Target, a bacterial ORF6N domain protein (possibly a single domain of it): MSEKVKDNGRKGTIALERIESVILLIRDERVILDNDLARLYGIETRRLNEQVRRNADRFPHDFMFQVSSEEFETLKSHFATSRSGWDGRRKLPLAFTEHGAIMAASVLNTPLAVEMSIFVVRAFIRMRSFLASHKELALKVGTCQ

Starting design, a 63-residue minibinder: MTPKEIKEFAEEYFKKVPGVDAEVSEKRNGVFVKATRRSRVRYALLSAGYKNPKAMLAMLLSN

Here is the predicted structure of the unmutated complex.
Amino acid sequence: MSEKVKDNGRKGTIALERIESVILLIRDERVILDNDLARLYGIETRRLNEQVRRNADRFPHDFMFQVSSEEFETLKSHFATSRSGWDGRRKLPLAFTEHGAIMAASVLNTPLAVEMSIFVVRAFIRMRSFLASHKELALKVGTCQ
Amino acid sequence: MTPKEIKEFAEEYFKKVPGVDAEVSEKRNGVFVKATRRSRVRYALLSAGYKNPKAMLAMLLSN
């Protein structure tokens, strides 16, 4: 366990590896689920979802989607934070793409969310998706309008 | 595809890819995949009825 990663002196790499471990591939999209994204941004999931709902027009389907009941059934045993299932919450989780995670940080606009969103974007890039470099460039130059 | 068929497909897919330690878990409504390569872990959900499991597995393993 401790020997799988050369972690003596690993600084930002350990943070990125932790974020990468909560990125899932669903529906051909790399996403982070709402409970994991909220934890990274230092807020409760309920608060994140409230802000997303209040700003729904900033979250088109390629930024965020709701996990289906069938998908959730498959994911249940692998939720790192299964504690949310104990309190009877039956709302299906939201899944955020890279640009969805960026938009969420923007609507939250807290110092921690803004700071963490940089590491989240870097983790998505590091996953070496087909679009890692090109997606970041396209977003920066506004070609995805 | 049924979850069983997706699991069998994924297991055959990973046999052809060197250097990957893959765990494929069949569930009622799909398959959950945990793939480890070079100590980096990747996760995918392949829902029953999804049309393109090959493309998702390729994305999962992209370097």

The site centred on the target strand Leu24 to Ile26, which paired with the binder's third strand. It was flanked by target Glu20, Asp28 and Arg30, a helical face from Glu70 to His78, and a patch around Arg126 and Met127. All structures and binding outcomes here were computed, and none was measured. Residues belong to the binder unless assigned to the target. Each variant was compared with the parent sequence, the best design up to that point.

The first variant was p.Arg38Pro + p.Arg40Trp + p.Tyr43Asn. Loop residue Arg38 had no steady contact. On the third strand, Arg40 formed a salt bridge with target Glu20, and Tyr43 lay against target Leu24 while pairing with the target Leu25 backbone. The variant was predicted to show much weaker binding than the parent sequence. No reliable complex emerged, and lost charge pairing, lost packing or a stiffened loop could each have contributed.

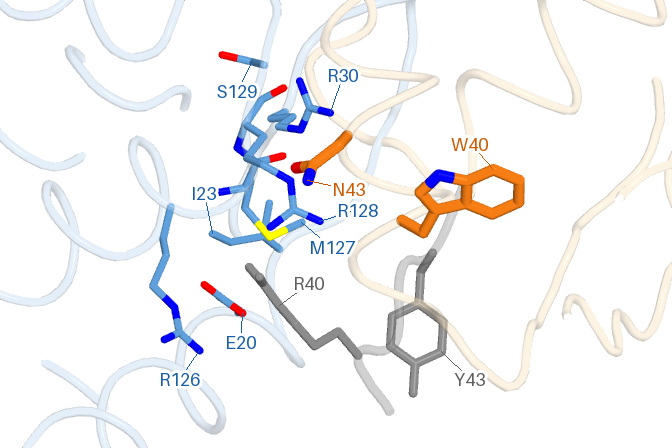
The substitutions p.Tyr43Asn and p.Arg40Trp overlaid on the parent pose near target Glu20, Arg126 and Met127, with old side chains gray, new ones orange and target residues blue. Dashes in these pictures mark polar contacts in a single prediction; the text counts only contacts that most of the models share.

The substitution p.Ala58Leu enlarged a second-helix residue that had no steady target contact. Its predicted effect was weaker binding. Leu58 reached target His134, and Ser62 met target Phe130, but these added peripheral contacts did not explain the decline.

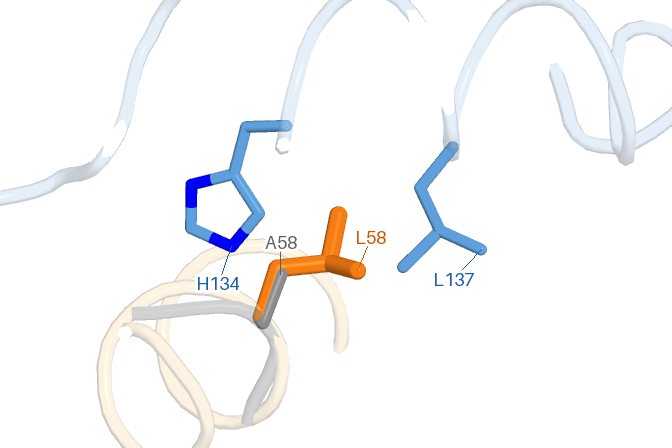
The substitution p.Ala58Leu near target His134 and Leu137, with the parent overlaid on the variant's pose.

In p.Arg40Glu + p.Met59Ile, the arginine paired with target Glu20 changed sign. Met59, on the second helix, had rested on target Leu25 and hydrogen-bonded through its backbone to target Arg30. This sequence was predicted to bind more loosely. The binder shifted, Glu40 met target Phe130, and Ile59 kept the old contacts while adding target Asp28. Repulsion from target Glu20 or the branched isoleucine may have caused the displacement.

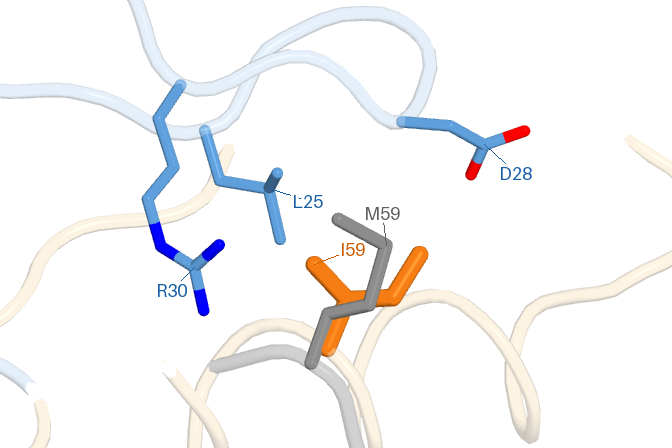
The substitution p.Met59Ile near target Leu25, Asp28 and Arg30, with the parent overlaid on the variant's pose.

The variant p.Phe32Tyr + p.Arg40Asn + p.Tyr50Gln altered second-strand Phe32, which sat against target Leu75 and His78, the salt-bridging Arg40, and loop residue Tyr50, which touched target Asp28. For predicted binding, the combination was detrimental. Its placement was uncertain. A hydroxyl beside leucine or the missing positive charge might have been responsible.

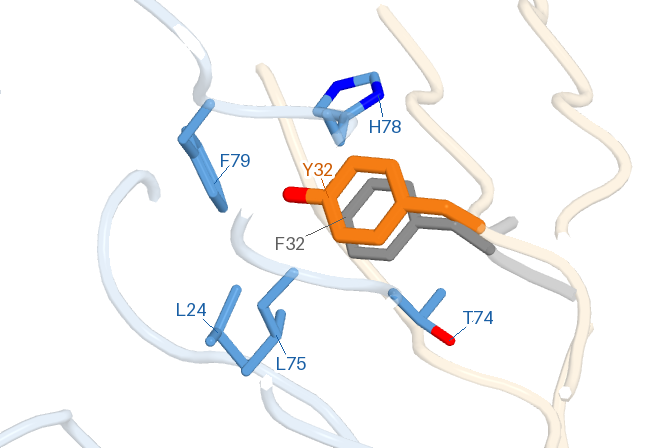
The substitution p.Phe32Tyr with target Thr74, Leu75, His78 and Phe79.

In p.Arg28Val + p.Arg42Phe + p.Tyr50Leu, the original residues had grazed target Glu73, rested on target Met127 and touched target Asp28, respectively. The variant was predicted to lose much of its affinity. No dependable pose was obtained, although replacing two arginines and a tyrosine with nonpolar residues plausibly suited this acid-rich site poorly.

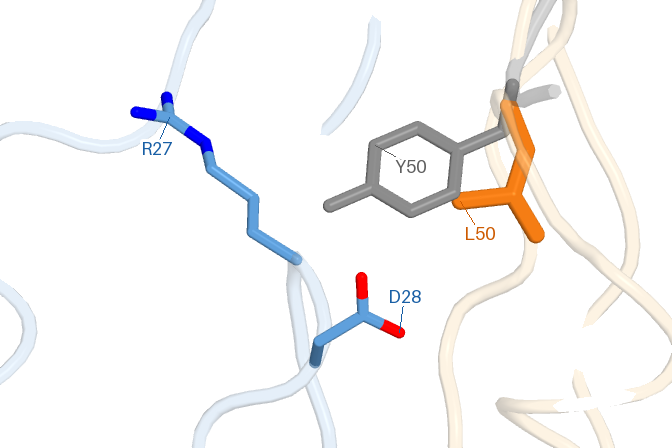
The substitution p.Tyr50Leu overlaid on the parent pose beside target Arg27 and Asp28.

The variant p.Phe32Tyr + p.Leu45Tyr + p.Leu60Ile again changed the ring facing target Leu75 and His78. Third-strand Leu45 had paired with the target Leu25 backbone and nestled among target Ile26, Glu71, Thr74 and Leu75, while Leu60 only brushed target Leu25. The variant was expected to bind far less tightly than the parent sequence. It had no well-defined pose, perhaps because two tyrosines crowded the same target helix.

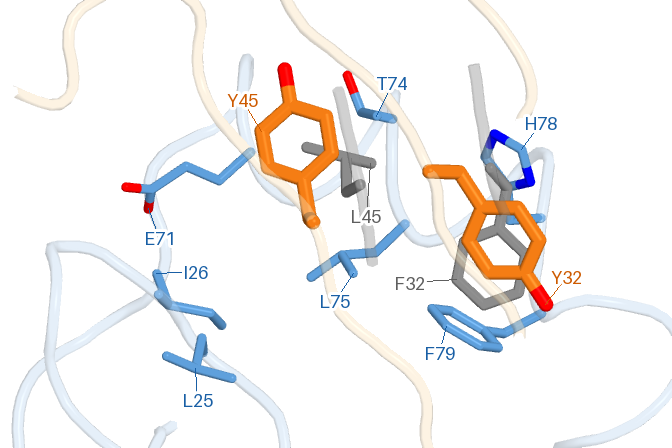
The substitutions p.Leu45Tyr and p.Phe32Tyr with target Ile26, Glu71, Thr74, Leu75 and His78.

The substitution p.Asn29His changed a loop residue lying against target Glu70. The variant was predicted to show stronger binding and became the parent sequence. His29 retained that contact and also packed against target Glu73, forming a hydrogen bond to it. The imidazole probably offered a better-placed donor than the shorter amide. Elsewhere, Asn63 gained a hydrogen bond to the target Arg126 backbone, and Leu45 lost contact with target Ile26.

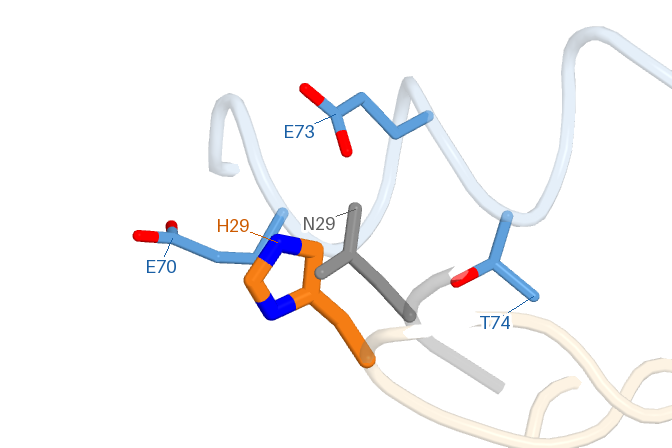
The substitution p.Asn29His with target Glu70, Glu73 and Thr74.

The substitution p.Met56Glu replaced a second-helix side chain that covered target Leu25, Ile26 and Asp28. The predicted effect was much weaker binding. Glu56 hydrogen-bonded to the target Asp28 backbone but brought like charges together and left both hydrophobic partners, and the binder moved. Repulsion and lost nonpolar packing presumably outweighed the new bond.

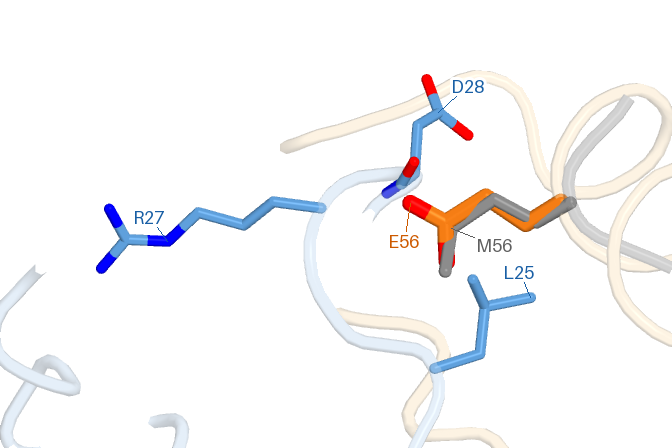
The substitution p.Met56Glu near target Leu25, Arg27 and Asp28, with the parent overlaid on the variant's pose.

In p.Leu45Phe + p.Asn63Glu, the leucine had contacted target Leu25, Glu71, Thr74 and Leu75, and the terminal asparagine had engaged target Arg126, Met127 and Ser129. This sequence was predicted to bind far more loosely. No trustworthy pose resulted. A second aromatic replacement at position 45 again suggested crowding, though the added terminal charge could not be excluded.

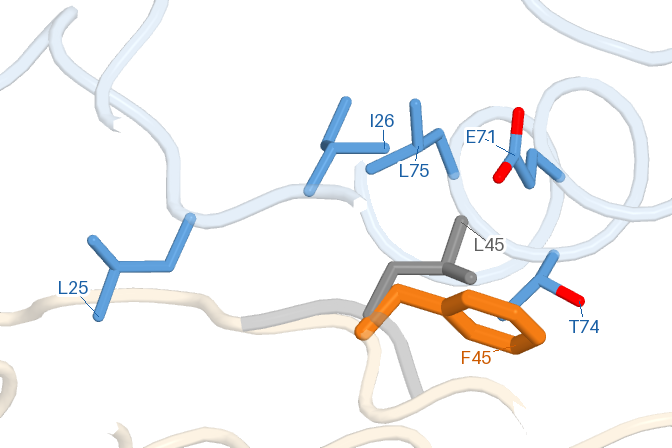
The substitution p.Leu45Phe with target Leu25, Ile26, Glu71, Thr74 and Leu75.

The variant p.Ser25Thr + p.Tyr50Arg + p.Lys54Arg changed first-strand Ser25 and second-helix Lys54, neither in steady contact, and Tyr50, which now only skimmed target Asp28. For predicted binding, the combination was beneficial, and all three substitutions were carried forward. Arg50 formed a salt bridge with target Asp28, Thr25 grazed target His78, and Arg54 remained free. The charge pair, unavailable to the earlier glutamine and leucine, was a plausible cause but was not tested alone.

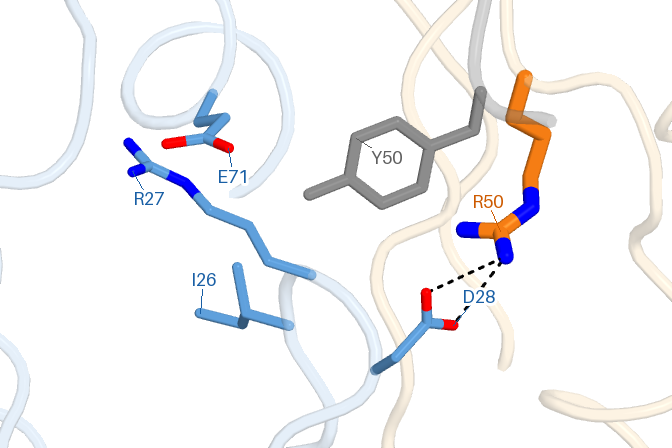
The substitution p.Tyr50Arg with target Ile26, Arg27, Asp28 and Glu71.

In p.Lys27Tyr + p.Met59Ile, first-strand Lys27 had lain on target Thr74, and Met59 had contacted target Leu25 and Arg30. The variant was predicted to lose affinity markedly. Tyr27 added target Glu70, and Ile59 reached target Met127 and Ser129, but the binder shifted. Hydrogen bonds from His29 to target Glu73 and from Met59 and Ser62 to target Arg30 disappeared. Both Ile59 variants had moved, suggesting that branching fitted poorly here, although neither isolated it.

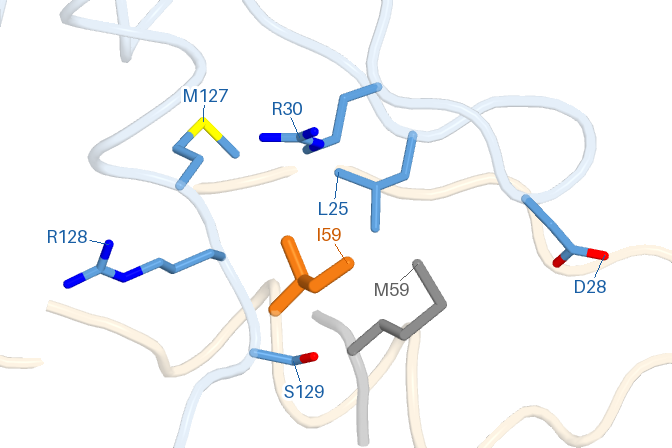
The substitution p.Met59Ile with target Leu25, Arg30, Met127 and Ser129.

The variant p.Gly30His + p.Arg40Gln replaced a second-strand glycine that grazed target Thr74 and the arginine paired with target Glu20. It was expected to bind much less tightly than the parent sequence. His30 pressed against target Glu70 and Glu71, His29 lost its bond to target Glu73, and Gln40 scarcely reached target Glu20. Added bulk may have disturbed the neighbouring loop, compounding the loss of charge.

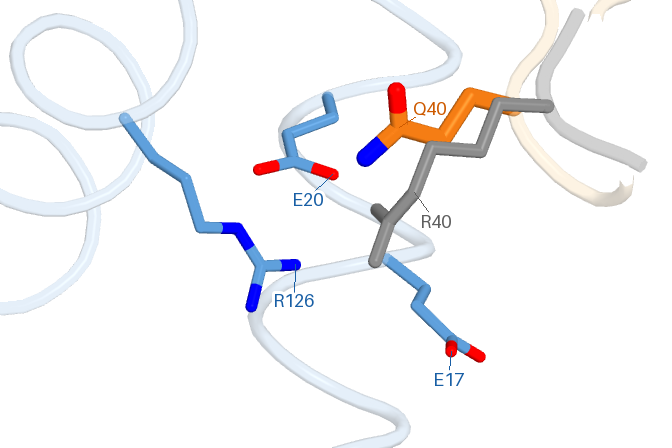
The substitution p.Arg40Gln with target Glu17, Glu20 and Arg126.

The substitution p.Leu45Ala shortened the side chain facing target Glu71, Thr74 and Leu75. The variant was predicted to show binding on par with the parent sequence, which was retained. Ala45 preserved the backbone pairing with target Leu25 and the contact with target Leu75, although Arg40 lost its salt bridge. Position 45 apparently depended more on strand pairing than on filling the available space.

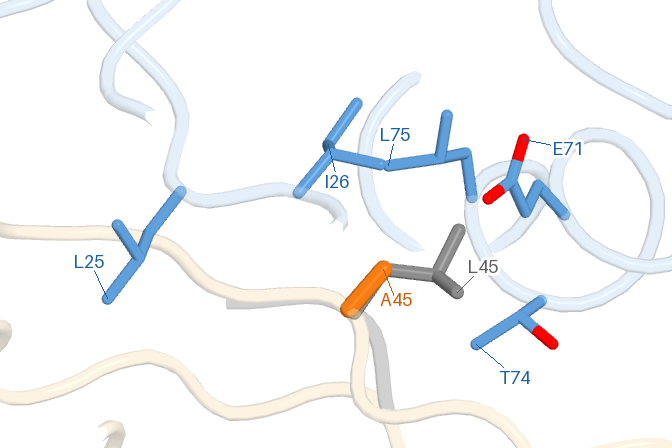
The substitution p.Leu45Ala with target Leu25, Ile26, Glu71, Thr74 and Leu75.

The substitution p.Lys34Tyr changed a second-strand residue without a steady target partner. Its computed effect was far weaker binding. Tyr34 also found no steady partner. The Arg40 salt bridge to target Glu20 was lost, but that had been tolerated in the preceding variant, so the contacts left this result unexplained.

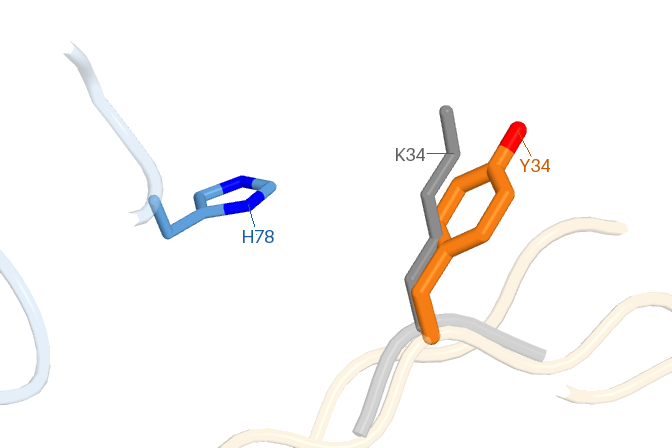
The substitution p.Lys34Tyr near target His78.

In p.Lys27Glu + p.Leu45Tyr + p.Asn63Gln, the original residues had touched target Thr74, target Leu25 with the Glu71 to Leu75 face, and target Met127, respectively. This sequence was predicted to bind much more loosely. Glu27 hydrogen-bonded to target His78, but Tyr45 lost target Leu75, Gln63 made only glancing contacts, and His29 lost its bond to target Glu73. An oversized ring at position 45 or extra negative charge beside the acidic helix could have accounted for this.

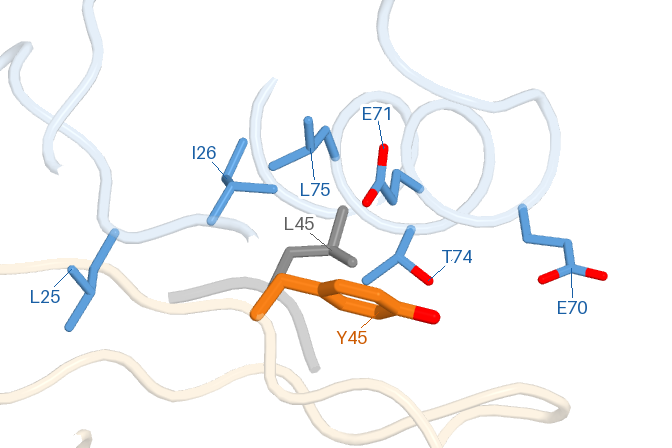
The substitution p.Leu45Tyr with target Leu25, Glu71, Thr74 and Leu75.

The variant p.Tyr43Lys + p.Ser47Met altered two third-strand residues. Tyr43 had paired with target Leu25 and lain against target Leu24 and Phe79, while Ser47 only brushed target Glu71. For predicted binding, the pair was beneficial, and it entered the parent sequence. Lys43 gave up target Phe79, kept the other contacts and hydrogen-bonded to the target Ser21 backbone. Met47 packed against target Glu70 and Glu71, and Leu45 regained target Ile26. Unlike the earlier asparagine, lysine could presumably both cover the leucine and reach a carbonyl, but either substitution may have driven the gain.

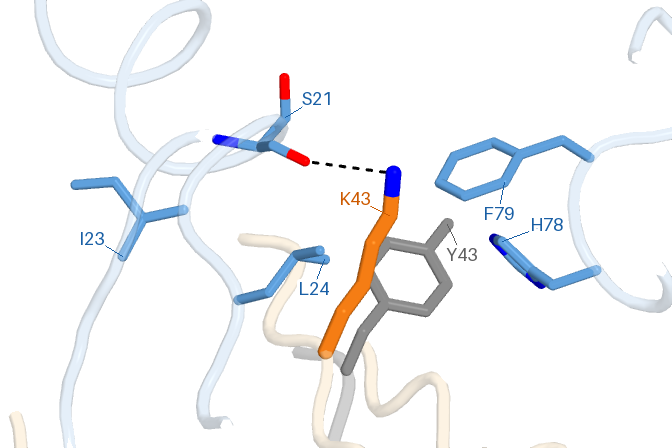
The substitution p.Tyr43Lys with target Ser21, Leu24, His78 and Phe79.

In p.Tyr13Phe + p.Lys27Asp + p.Met56Pro, first-helix Tyr13 had no steady contact, Lys27 had rested on target Thr74 and Ser77, and Met56 had covered target Leu25, Ile26 and Asp28. The variant was predicted to lose affinity sharply. It could not be placed reliably. Proline probably disrupted the helix and removed nonpolar packing, although the other substitutions may have contributed.

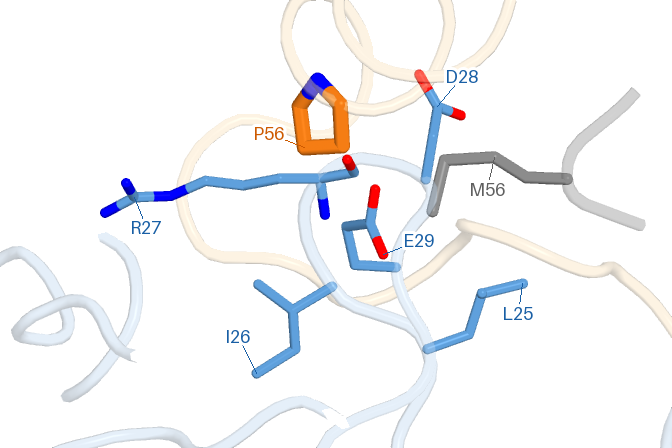
The substitution p.Met56Pro overlaid on the parent pose near target Leu25, Ile26 and Asp28.

The best design carried p.Ser25Thr + p.Asn29His + p.Tyr43Lys + p.Ser47Met + p.Tyr50Arg + p.Lys54Arg. It was predicted to bind far better than the starting design, with a confidently modelled interface.

Its sequence was: MTPKEIKEFAEEYFKKVPGVDAEVTEKRHGVFVKATRRSRVRKALLMAGRKNPRAMLAMLLSN

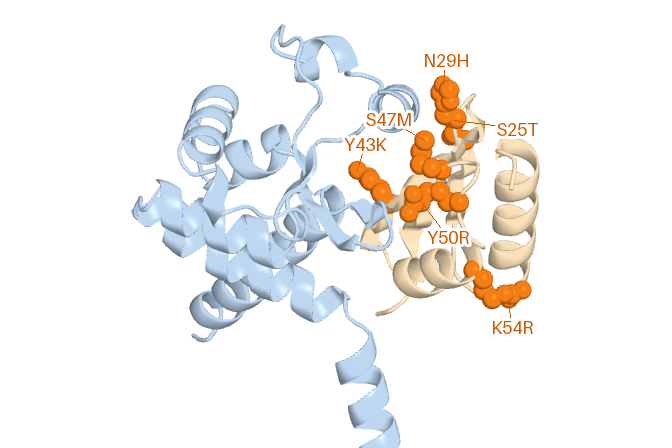
The final complex, with the target pale blue, the binder pale orange and side chains that differ from the start as orange spheres.

Overall, the predictions favored a binder that paired with the target Leu25 backbone through positions 43 and 45, with leucine or alanine at 45. They favored nonpolar cover from Met56 and Met59 over target Leu25, and from Phe32 against target Leu75 and His78. Around this core, they favored a hydrogen-bonding histidine at 29 for target Glu73, Arg40 facing target Glu20, and long, flexible side chains at 43 and 47. Arg50 accompanied a gain, although its salt bridge was not among the contacts of the final model.

The clearest substitutions to avoid, each predicted to weaken binding on its own, were glutamate at 56, tyrosine at 34 and leucine at 58. Aromatic rings at 45, isoleucine at 59, tyrosine at 32 and replacements of Lys27 or Arg40 were also disfavored, but only ever in combination with other changes.